User: The target is an ATP synthase F1 complex delta/epsilon subunit N-terminal domain-containing protein from unclassified Candidatus Saccharibacteria.

Target sequence: MRPTKTIGVKIYSPSKVYFDGQALTFSAVNDTGPFDILPRHKNFMSLLRPCNIRIRKPDNLEFVLPISRGVLHVKQDKVTVFLDI

Starting nanobody, numbered sequentially: QVQLVESGGGSVQAGGSLRLSCVASGDTSGINTVGWFRQAPGKEREGVAALAIDVDKTYYADSVKGRFTVSLDNAKNTVYLQMNSLKPEDTALYYCAATDYSGVNLLAEEEYDYWGQGTQVTVSA

Structure prediction before any mutation:
Amino acid sequence: MRPTKTIGVKIYSPSKVYFDGQALTFSAVNDTGPFDILPRHKNFMSLLRPCNIRIRKPDNLEFVLPISRGVLHVKQDKVTVFLDI
Amino acid sequence: QVQLVESGGGSVQAGGSLRLSCVASGDTSGINTVGWFRQAPGKEREGVAALAIDVDKTYYADSVKGRFTVSLDNAKNTVYLQMNSLKPEDTALYYCAATDYSGVNLLAEEEYDYWGQGTQVTVSA
């Protein structure tokens, strides 16, 4: 049985860091609809539409951040979101 | 190398239930995602259900939500698809699939590297 894996998530704008930590899942919305980023995700870039970003943390508590738009980048279990709030 | 073998298909009347099994063998330690697909005659193969193993999260096609349940028995290296309230429209060849990593759409067949041979499910009116 494999150990549970996490992804690193950083959400920021030019003036503020909104989240910087580990997550079990990251959820958001793009032009194709709702989607999730999970551990061992393929490389991916996307424009985000207005949504509530939802992050399930390793303690199973949820962090929620309402956004208007942003740019998401996923590589090597790291999720980076740059916001234009 | 990963080998997948489906079983449990058969004929059933509408409203009935079947449970499909998919036994994985070979080097399964890297498998992160498993999925079930189906192909009716003359139609494109479509994703039915998927399980992201590390986070125990499931995904279902709208056409089967509430009726189908995907699950995993780690001790047996076996993935199940419980199909309830079956309809004639569920008649298809059902495939098990697996891959080492996840993508954005776990119901897309392009995300999967390993495939079984399929097991037939026929639902009569």

Advisor: All structures and outcomes here are computed predictions from a model's assessment of the interface, not measurements.

User: What do the nanobody mutations V55→I in CDR2 and G103→R in CDR3 do?

Advisor: This design scores below the start, which remains the parent. Both side chains grow, but neither nanobody is placed reliably on the target, so contacts cannot explain the difference.

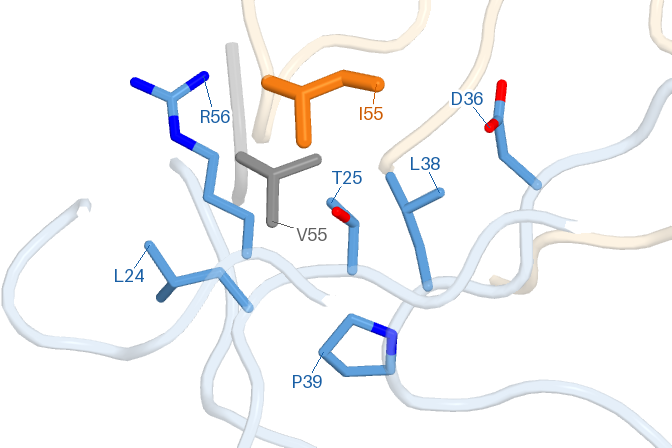
V55→I near target L24, T25, D36, L38, P39 and R56, with the old side chain gray, the new one orange and target residues blue. Here and below, any dashes link polar atoms that lie close in one sampled model; a bond that most other predictions lack is treated as absent in the text.

User: What about D100→E with V104→I, both in CDR3?

Advisor: Predicted binding is stronger, and this becomes the parent. A credible pose emerges: binder I104 rests against target F35 and F44 and makes a backbone hydrogen bond to H41, while E100 grazes target R40. The larger hydrophobic side chain may cover the aromatic patch better, though either mutation could be responsible.

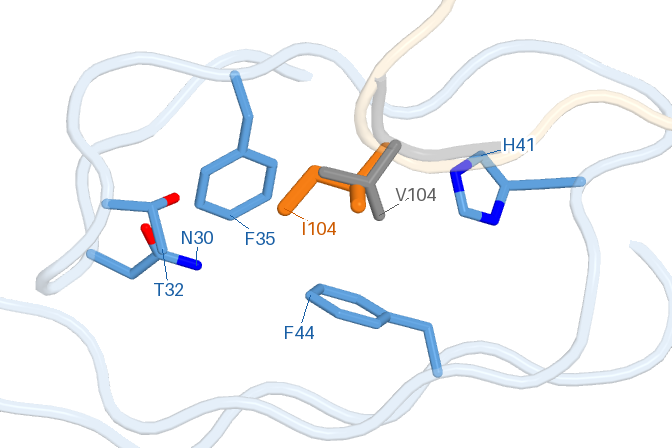
V104→I beside target F35, H41 and F44.

User: And K57→I in CDR2 with Y101→G in CDR3?

Advisor: The pair is expected to hurt, so the parent stays. There, K57 forms a salt bridge with target D36, and Y101 lies against target R40 and K42. The mutant has no dependable pose, perhaps from losing the charge, the ring or both.

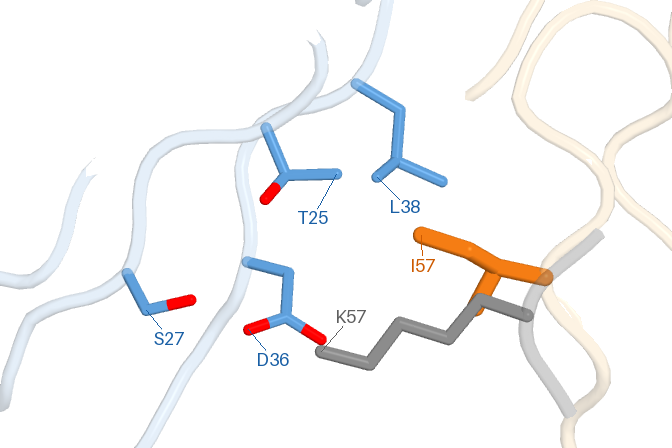
K57→I near target T25, S27, D36 and L38.

User: How does E100→S with G103→A fare?

Advisor: It scores about level with the parent, which is retained. Position 100 still skims target R40. G103's backbone hydrogen bond to target H41 gives way to light contact with H41 and K42, and binder Y101 stops packing against target R40. Possibly in compensation, binder V55 meets target L38, and S102 hydrogen-bonds to the target backbone at L38 and P39.

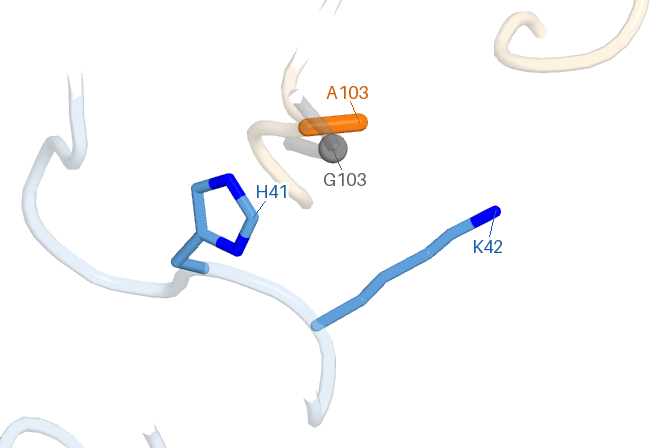
G103→A beside target H41 and K42.

User: What does G103→P do alone?

Advisor: The modelled interaction gets much weaker, and glycine stays. No reliable pose remains. Proline restricts the backbone and lacks an amide hydrogen, so it probably disrupts the loop geometry around target H41.

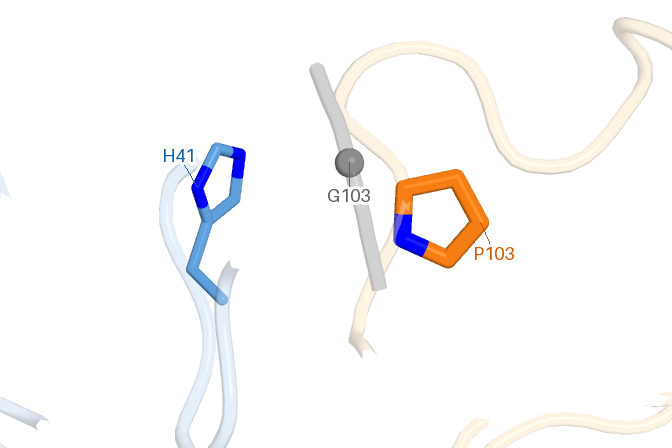
G103→P beside target H41.

User: And S102→W, next door in CDR3?

Advisor: It scores far below the parent, so serine stays. S102 makes backbone-to-backbone hydrogen bonds with target R40 and K42, while the mutant finds no convincing placement. Such closely paired backbones probably leave too little room for tryptophan.

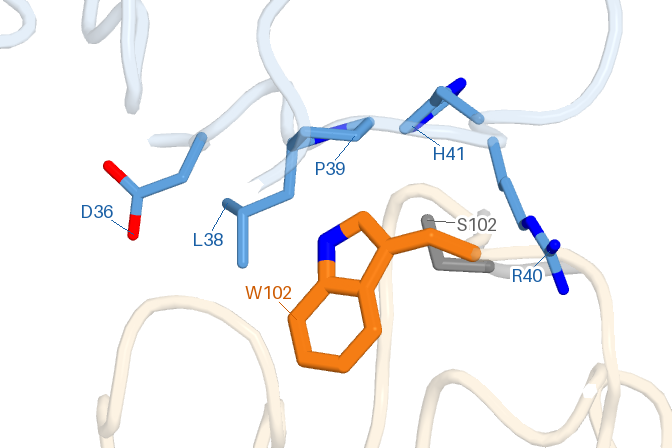
S102→W near target L38, P39, R40 and H41.

User: What about E110→W and E111→K in CDR3?

Advisor: This design is far inferior by the score and is dropped. In the parent, E110 brushes target K42 and E111 forms a salt bridge with it; the mutant cannot be placed with confidence. Facing lysine with lysine plausibly causes repulsion, although the bulky tryptophan may contribute.

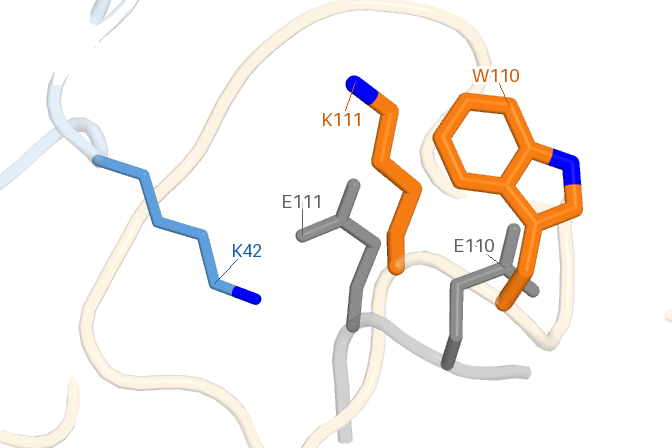
E110→W and E111→K around target K42.

User: And G30→N in CDR1 with G103→Y?

Advisor: Predicted binding is weaker, so both glycines remain. Each makes a backbone hydrogen bond to the target, G30 to R40 and G103 to H41, whereas the mutant's pose is uncertain. Larger side chains may crowd these close approaches, but their effects cannot be separated.

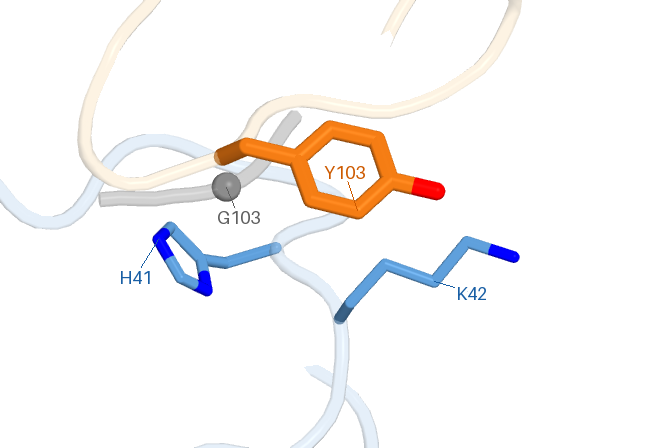
G103→Y beside target H41 and K42.

User: What does Y59→I in CDR2 do?

Advisor: It is expected to hurt, and tyrosine is kept. Y59 both hydrogen-bonds to target D36 and rests against it. Isoleucine has no hydroxyl to offer that carboxylate, which may explain why the mutant lacks a clear pose.

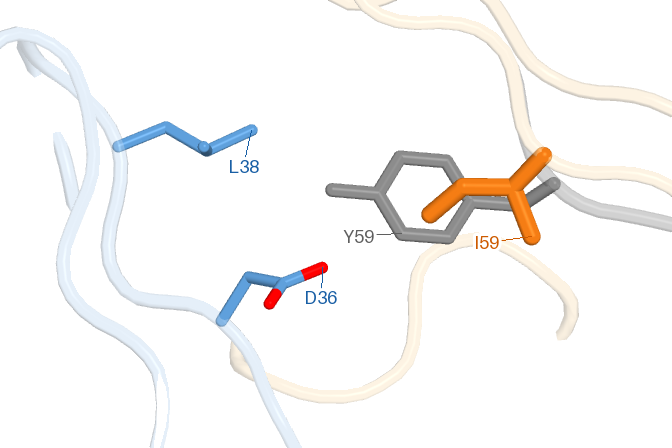
Y59→I near target D36 and L38.

User: How about S102→D with L106→S in CDR3?

Advisor: The modelled interaction gets far weaker, leaving the parent unchanged. S102 pairs with the target backbone and L106 grazes target L38, but the mutant has no trustworthy placement. A charge in a confined site, the loss of hydrophobic surface, or both could be to blame.

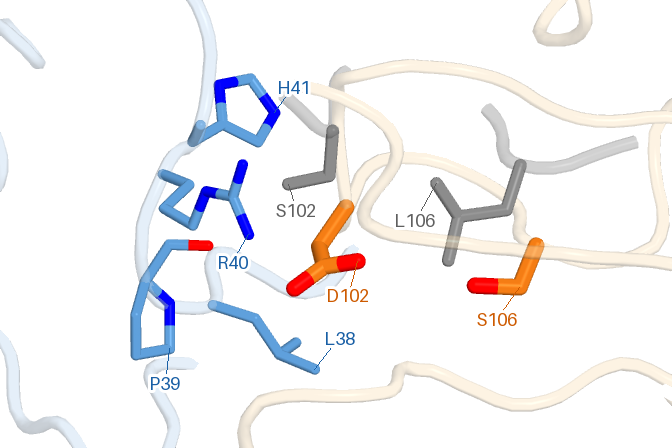
S102→D and L106→S near target L38, P39, R40 and H41.

User: And D54→G in CDR2 with S102→L?

Advisor: This design scores far below the parent and is discarded, with no reliable pose. D54 lies against target K5 and forms a salt bridge with R40, which glycine cannot do. Leucine may also crowd the backbone pairing at 102, so neither mutation can be singled out.

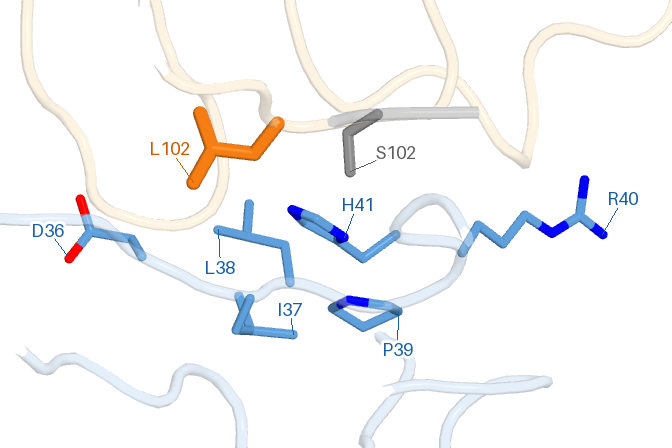
S102→L near target L38, P39, R40 and H41.

User: What happens with T33→I in CDR1?

Advisor: Predicted binding is much stronger, making this the new parent. T33 has no consistent target contact, whereas I33 lightly touches target L38, and binder E100 gains a salt bridge with target R40. The direct contact is small for so large an effect, so isoleucine may also help settle the neighbouring binder loops.

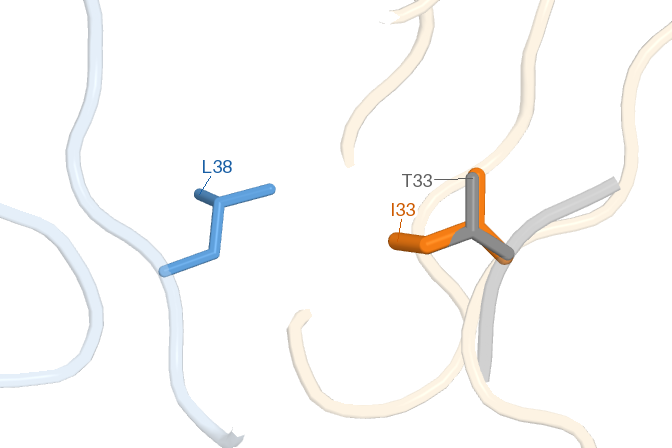
T33→I beside target L38.

User: What does Y59→I do on this parent?

Advisor: It is far inferior by the score, so Y59 stays. Here tyrosine hydrogen-bonds to target D36 and lies against both D36 and L38, while isoleucine keeps no lasting contact. The shorter, nonpolar side chain apparently replaces neither the ring's reach nor its hydroxyl.

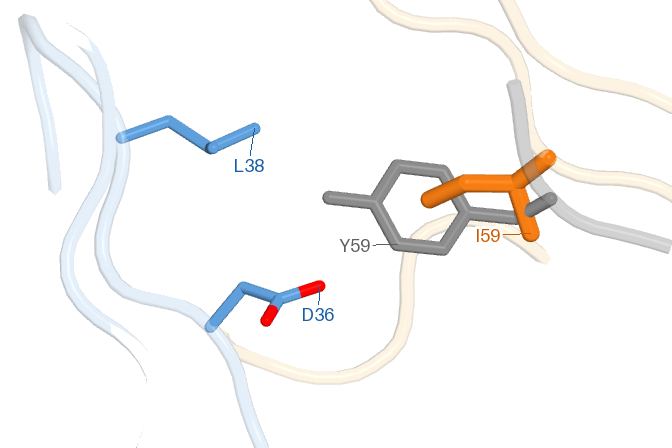
Y59→I near target D36 and L38.

User: What about G30→S with Y101→I?

Advisor: The pair is expected to help, and both are carried forward. Position 30 goes from skimming target R40 to making a backbone hydrogen bond with it, and packing at 101 shifts from target R40 to K42. Binder S29 gains a backbone hydrogen bond to target R2, and S102 gains a hydrogen bond to the backbone of target R40. Together these may outweigh the loss of binder E100's salt bridge, though neither mutation is tested alone.

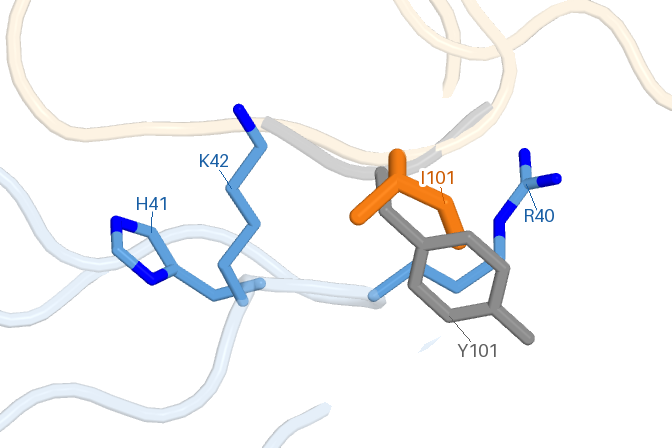
Y101→I beside target R40, H41 and K42.

User: And L106→I?

Advisor: This design scores above the parent and replaces it. Both isomers only brush target L38, so that contact does not explain the gain. Binder I104 picks up a backbone hydrogen bond to target H41 while binder I31 loses one to target R2, suggesting a subtle repositioning of the loops.

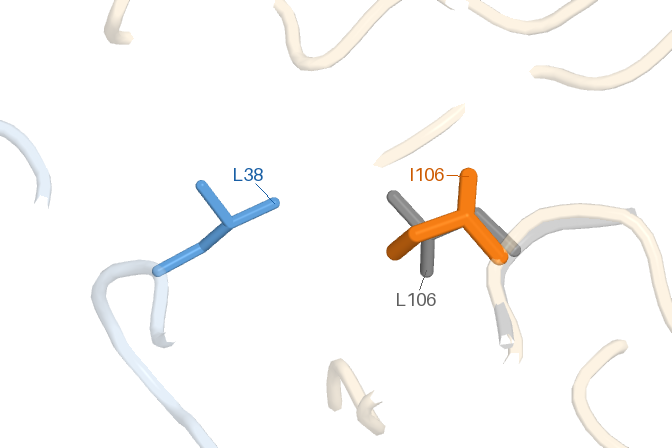
L106→I beside target L38.

User: What does S102→D do alone?

Advisor: Predicted binding is far weaker, and serine is retained. Besides its backbone pairing with target R40 and K42, S102 hydrogen-bonds to the backbone of P39 and R40 and nestles against H41. The mutant's pose is unresolved. Aspartate is larger, charged and unable to donate hydrogen bonds as a hydroxyl does, so it probably fits this site poorly.

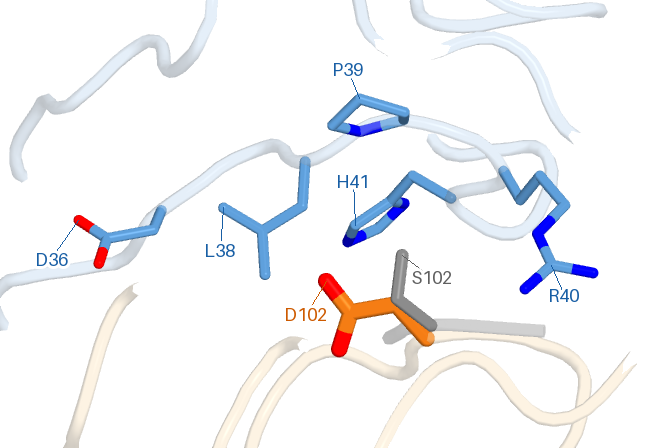
S102→D near target L38, P39, R40 and H41.

User: Which design is best overall, and what does this target want?

Advisor: The best carries G30→S, T33→I, D100→E, Y101→I, V104→I and L106→I. It scores far above the start, with a confidently predicted interface.

Final nanobody: QVQLVESGGGSVQAGGSLRLSCVASGDTSSINIVGWFRQAPGKEREGVAALAIDVDKTYYADSVKGRFTVSLDNAKNTVYLQMNSLKPEDTALYYCAATEISGINILAEEEYDYWGQGTQVTVSA

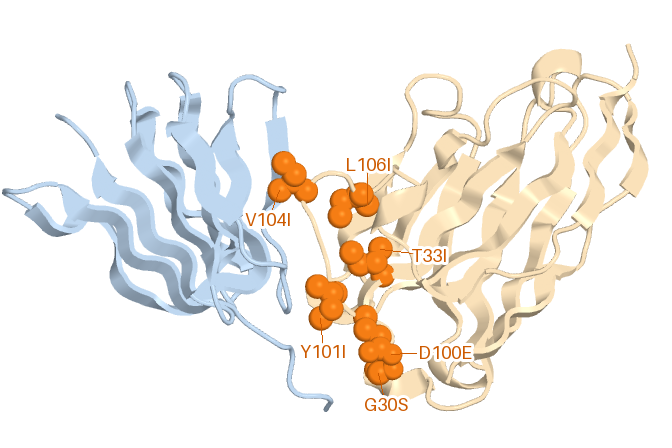
The final complex, with the target pale blue, the binder pale orange and side chains that differ from the start as orange spheres.

The predictions favor a binder that closely follows the target loop from L38 to K42. At its centre is binder S102, small and able to hydrogen-bond, beside a small residue at 103. Binder S30, I31 and N32 add hydrogen bonds to the same loop.

Around it, they favor complementary polar groups: binder D54 against target R2 and R40, binder E111 against target K42, and binder K57 and Y59 against target D36. Hydrophobic side chains complete the interface, with binder I104 on target F35 and F44, binder V55 on target L24, T25 and P39, and binder I101 on target K42. Isoleucines at binder 33 and 106, near target L38, are each expected to help despite their light contact.

The predictions disfavor tryptophan or aspartate at 102, proline at 103 and isoleucine at 59. Large residues at 103 and removing or reversing the charges at 54, 57 and 111 also look risky, though that evidence comes only from paired mutations.